Side-chain changes in a nanobody against a fungal Tudor domain protein

The surface covered by the nanobody was a patchwork of strands, loops and a short helical stretch, with nonpolar side chains lying among many acidic ones. It belonged to a Hypervirulence associated protein TUDOR domain-containing protein from Eurotiales. All structures and binding outcomes here were computed, and none was measured in an experiment.

The target sequence, possibly a single domain of the protein: MPAFQTGQRVTYKPVGGRESHTSESVGVIRDVSTHNTTMTGRMVEASQEEPRYEIENEHTRKRSAVKESNILGPAE

The starting nanobody: QLQLVESGGGLVQAGGSLRLSCTASGSTYDMGWFRQGPGKEREFVAVILSSSGKTYYVDSVKGRFTISRDNAKNTLYLQMNSLKSEDTAVYYCAALTSRFRRWNYWGKGTRVTVSS

Residues are numbered sequentially along each chain, not by an antibody scheme. At the start, the binder's F34, F44 and W103 gathered around target F4, while its D30, K54, K62 and R102 formed salt bridges with target R18, E24, E76 and E68, respectively. Each round made changes to the template, meaning the best binder so far, and only improvements were carried forward.

In round 1, with R to Y at position 102 in place, predicted binding was far weaker than for the template. The arginine had paired with target E68, hydrogen bonded to the M1 backbone and rested against E49 and P51. The variant had no reliable pose. A rigid, neutral ring probably suited this acidic corner poorly.

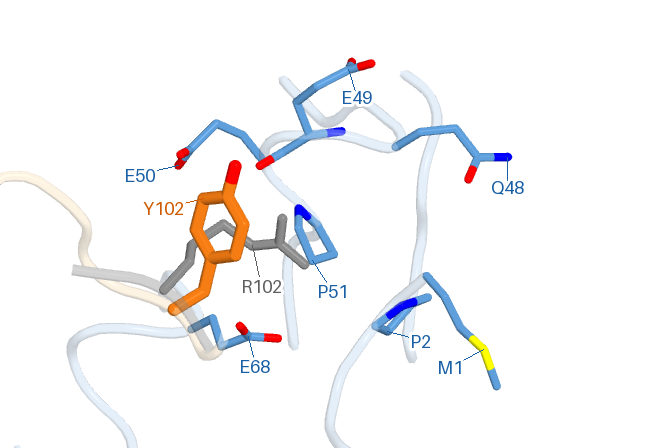
R to Y at position 102, overlaid on the template's pose near target M1, E49, P51 and E68, with the old side chain gray, the new one orange and target residues blue. Only one of the repeated predictions is pictured each time, with dashes for its possible hydrogen bonds; some don't hold up in repeat predictions, and the text doesn't count them.

For the round 2 variant, R to D at position 99, expected binding was far weaker than the template's. Binder R99 had made no consistent contact with the target, yet the variant could not be placed with confidence. The contacts did not explain this loss.

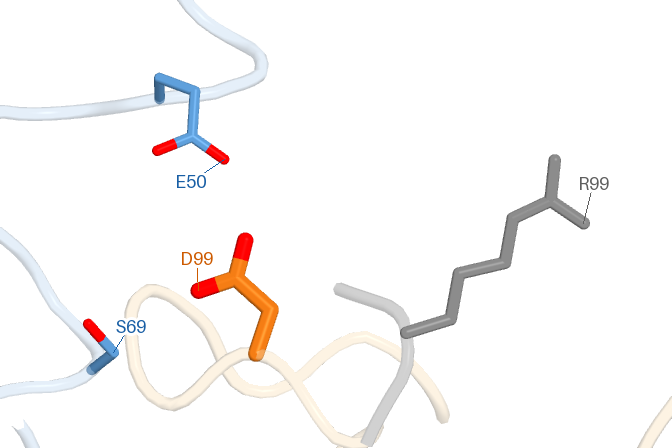
R to D at position 99, overlaid on the template's pose near target E50 and S69.

Round 3 combined Y to M at position 29, D to G at position 30 and L to I at position 96, making the modelled interaction far weaker. Binder Y29 had only grazed target E19, but D30 and L96 had both engaged target R18. The pose became uncertain, perhaps through loss of the salt bridge, though no single change could be blamed.

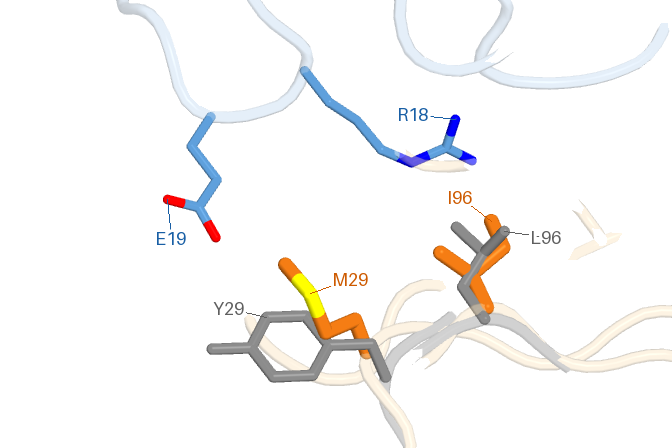
Y to M at position 29 and L to I at position 96, overlaid on the template's pose near target R18 and E19.

In round 4, with L to M at position 49, L to W at position 96 and R to K at position 102, predicted binding was far weaker. Binder L49 had brushed target R18 and L72, and L96 had leaned on R18. No dependable pose emerged. Tryptophan may have crowded R18, or lysine may have failed to reproduce arginine's hydrogen bonds despite keeping its charge.

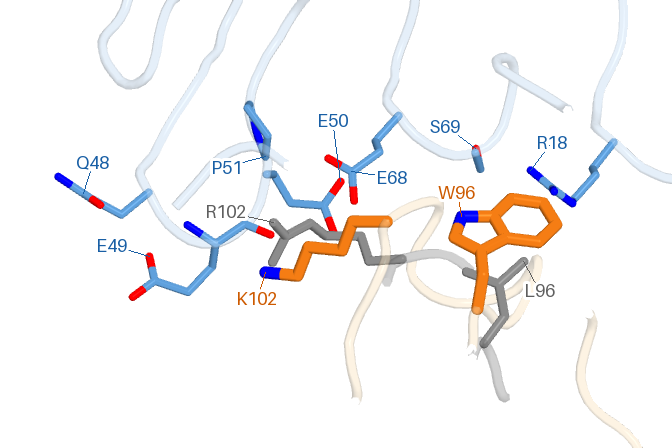
R to K at position 102 and L to W at position 96, overlaid on the template's pose near target R18, E49 and E68.

For round 5, W to F at position 103, expected binding fell far below the template's. The tryptophan had lain against target A3, F4 and E68, with its backbone hydrogen bonded to E68. Phenylalanine left the pose uncertain, suggesting that an aromatic ring alone could not replace the larger indole.

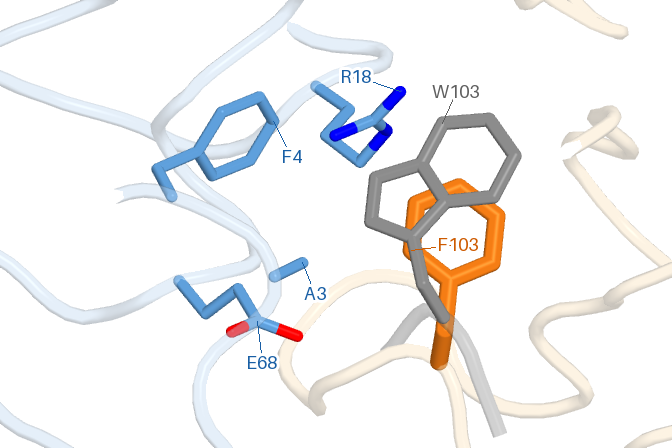
W to F at position 103, beside target A3, F4, R18 and E68.

In round 6, R to S at position 101 made the computed interaction far weaker than the template's. The arginine had only skimmed target E19, E68 and S69, so direct contacts hardly explained why the variant lacked a reliable pose. Its positive charge may have helped near this acidic surface, at least in this template.

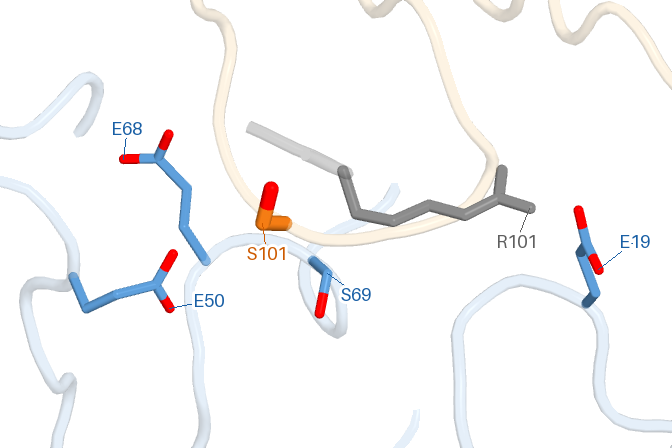
R to S at position 101, overlaid on the template's pose near target E19, E68 and S69.

In round 7, with L to G at position 49, R to G at position 101 and W to F at position 103, predicted binding was far weaker. Binder L49 and R101 had made only marginal contacts. The variant could not be placed confidently, as had already happened with the change at 103 alone, so it revealed little about the glycines.

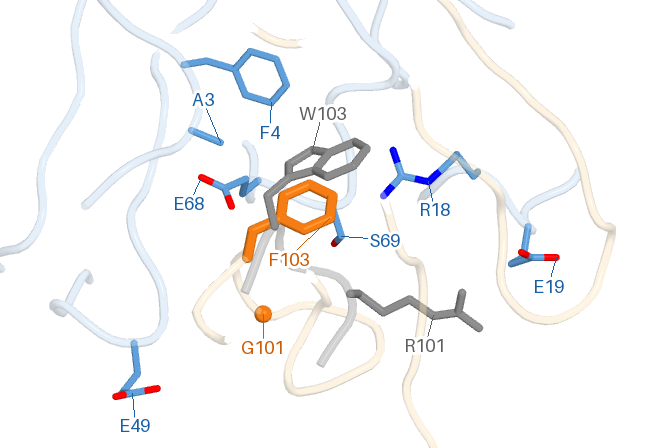
W to F at position 103 and R to G at position 101, beside target A3, F4, E19 and E68.

For round 8, R to G at positions 101 and 102 plus W to F at position 103, expected binding was far below the template's. All three original residues had lain near target E68, and no trustworthy pose remained. Again, phenylalanine at 103 could have been enough to cause the loss.

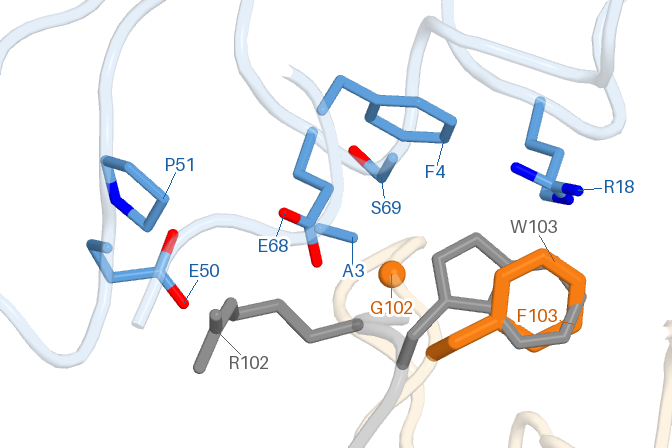
R to G at position 102 and W to F at position 103, overlaid on the template's pose near target F4, P51 and E68.

In round 9, Y to L at position 56 made the modelled interaction stronger than the template's. Tyrosine had contacted target T11, P74 and E76 and hydrogen bonded to E24. Leucine kept T11 and P74 and reached L72, while binder F34 lost touch with target A3. A better nonpolar fit on these strands apparently outweighed the lost hydrogen bond. This variant became the template.

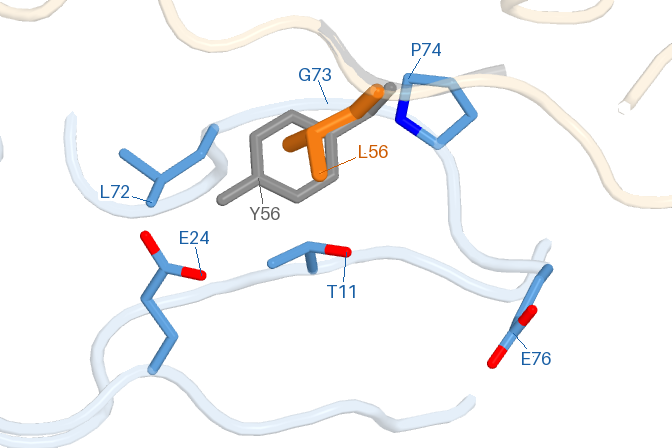
Y to L at position 56, beside target T11, E24, L72 and P74.

In round 10, with R to T at position 101, predicted binding was weaker than for the new template. There, binder R101 had rested against target E19, whereas threonine only grazed S69. Binder R99 took up contact with E19, but seemingly did not make up for the missing arginine.

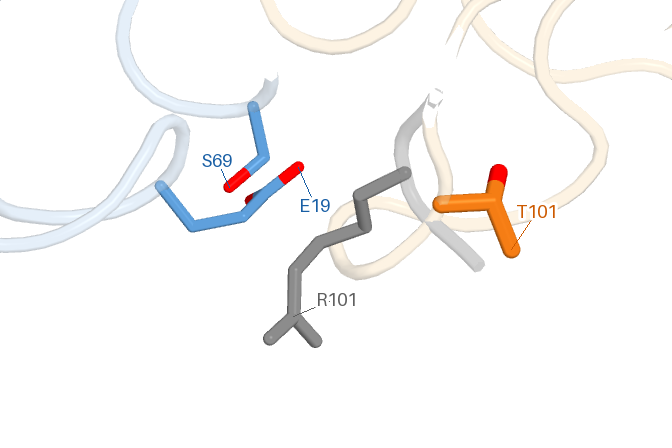
R to T at position 101, beside target E19 and S69.

For round 11, L to I at position 96, expected binding was weaker than the template's. Leucine had pressed against target R18, which isoleucine scarcely reached, probably because it branches closer to the backbone. New contacts from binder F34 to target A3 and from binder R99 to target E19 did not compensate.

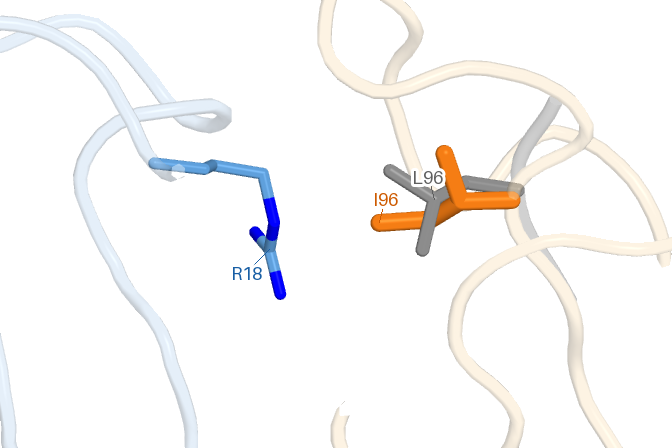
L to I at position 96, beside target R18.

In round 12, D to N at position 30 with R to G at positions 101 and 102 made the computed interaction far weaker. The changes removed the charge that paired with target R18 and the side chains lying against target E19, E49 and E68. The pose was uncertain, and the separate costs could not be assigned.

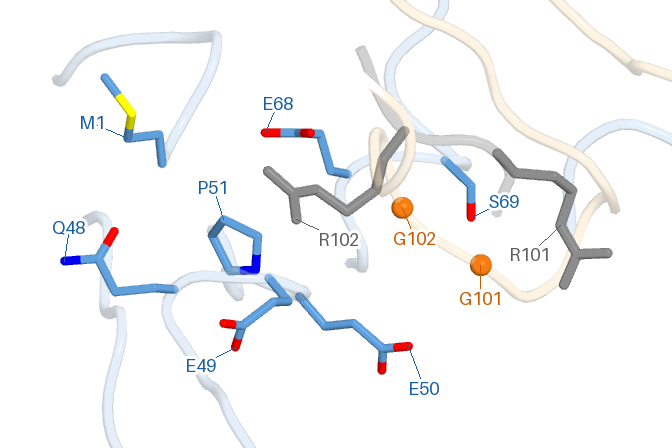
R to G at positions 101 and 102, beside target E49, E68 and S69.

In round 13, with W to V at position 103, predicted binding was far weaker than for the template. The variant had no convincing pose. Valine was presumably too small to cover target A3, F4 and E68 as tryptophan had, consistent with the phenylalanine result.

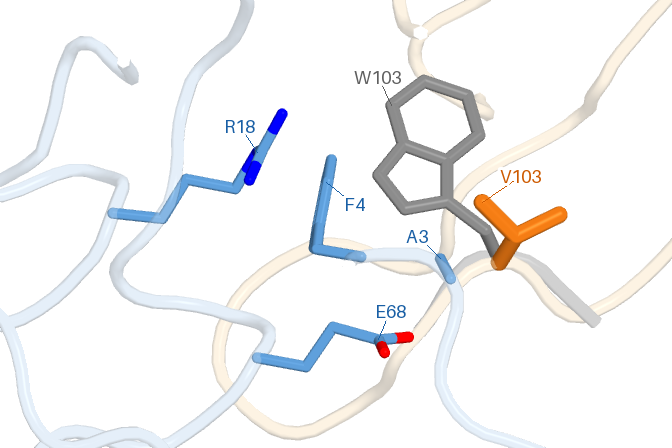
W to V at position 103, overlaid on the template's pose near target A3, F4 and E68.

For round 14, L to Y at position 56 with R to G at positions 101 and 102, expected binding was weaker than the template's. Tyrosine regained its hydrogen bond to target E24 but lost L72, and the glycines barely reached S69 and E68. Binder R99 met target E19. A pose therefore survived without either replaced arginine. The round 8 variant differed only in having F103, which again pointed to the tryptophan.

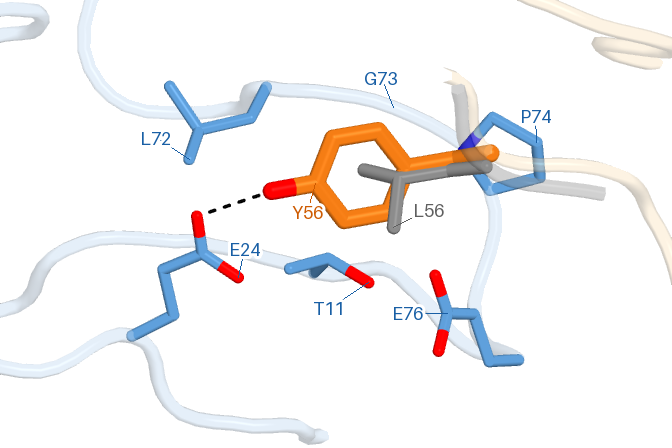
L to Y at position 56, beside target T11, E24, L72 and P74.

In round 15, D to T at position 30, L to H at position 49 and W to Y at position 103 made the modelled interaction far weaker. The binder gave up both its charged partner for target R18 and its indole against target F4, and could not be placed reliably. Either loss may have mattered, and histidine's effect was not isolated.

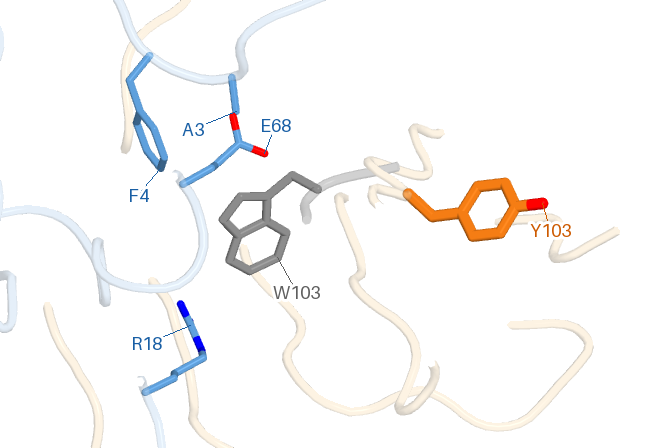
W to Y at position 103, overlaid on the template's pose near target A3, F4 and E68.

In round 16, with S to R at positions 50 and 51 and R to S at position 101, predicted binding was stronger than for the template. Neither original serine had made steady contact, nor did the new R50, but binder R51 formed a salt bridge with target E19. Binder S101 only brushed target S69, while R99 moved against E19. The new salt bridge may have made R101 dispensable, though no variant isolated it. All three changes were carried forward.

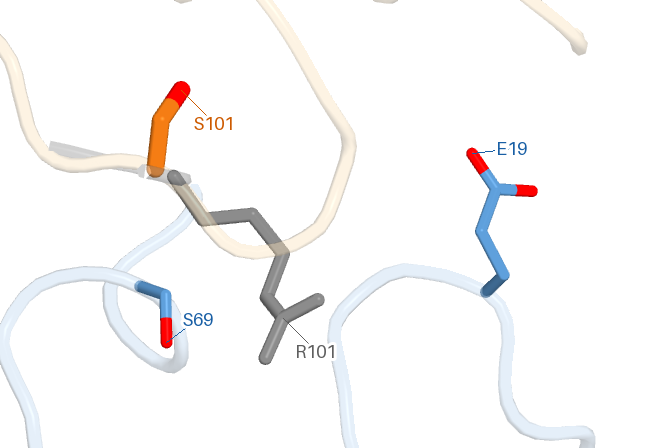
R to S at position 101, beside target E19 and S69.

For round 17, R to S at position 51, L to Y at position 56 and W to F at position 103, expected binding was far weaker than the new template's. The arginine paired with target E19 was gone, as was the leucine on T11 and P74, and no reliable pose remained. Phenylalanine at 103, already damaging alone, obscured what those reversions cost.

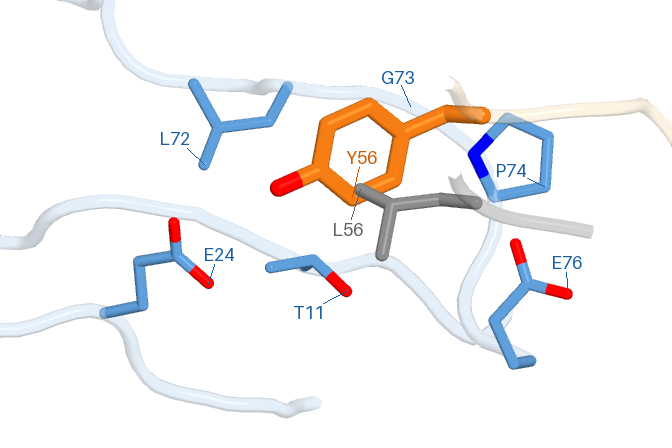
L to Y at position 56, beside target T11, E24, P74 and E76.

In round 18, R to W at position 99 made the computed interaction far weaker than the template's. Tryptophan still lay against target E19, and binder L56 regained target L72, but binder V47 and K62 lost their packing against target P74 and E76. The bulky ring may have shifted the binder, although the contacts did not fully explain so large a drop.

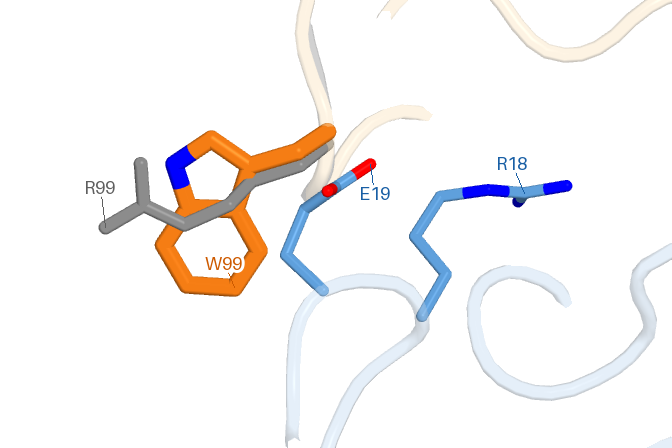
R to W at position 99, beside target R18 and E19.

In round 19, with R to D at position 99, predicted binding was stronger than for the template, and the change was kept. Arginine had touched only target E19, whereas aspartate nestled against G17, R18 and E19 and hydrogen bonded to the backbone of the latter two. A short carboxylate is well suited to accepting bonds from backbone amides. That gain apparently outweighed the loss of binder R51's salt bridge and the approach of binder D30 to the like-charged target E19. The same change had fared far worse in round 2, so its value depended on the changes accepted since.

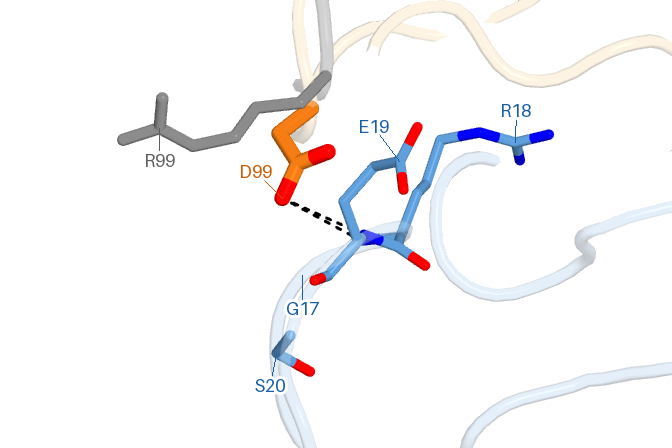
R to D at position 99, beside target G17, R18, E19 and S20.

The round 19 variant was the best overall, with predicted binding far stronger than the start's. It carried S to R at positions 50 and 51, Y to L at position 56, R to D at position 99 and R to S at position 101.

Its sequence: QLQLVESGGGLVQAGGSLRLSCTASGSTYDMGWFRQGPGKEREFVAVILRRSGKTLYVDSVKGRFTISRDNAKNTLYLQMNSLKSEDTAVYYCAALTSDFSRWNYWGKGTRVTVSS

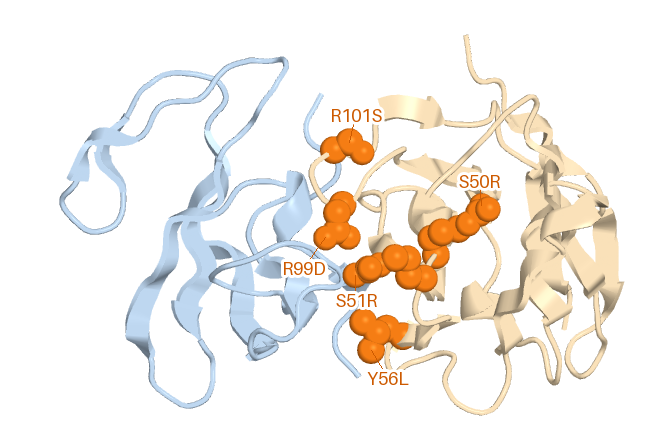
The whole final complex, with the target pale blue, the binder pale orange and side chains that differ from the start as orange spheres.

The predictions favored, most consistently, tryptophan at binder position 103 against target A3, F4 and E68. They preferred leucine to isoleucine at 96, against target R18, and leucine to tyrosine at 56, against target T11, L72 and P74. Arginine at 102 and aspartate at 30 supplied salt bridges to target E68 and R18, and every variant replacing either fared worse, although position 30 was never changed alone. Binder F34 and F44 on target F4, and the salt bridges from binder K54 and K62, also belonged to the interface but went untested.

At the target loop from G17 to E19, the predictions favored aspartate at binder position 99, in the company of R50, R51, L56 and S101. They argued against smaller side chains at 103, tyrosine at 102 and tryptophan at 99. They also argued against introducing D99 or S101 alone into the starting sequence, since residues that belonged to the best design were strongly disfavored in that setting.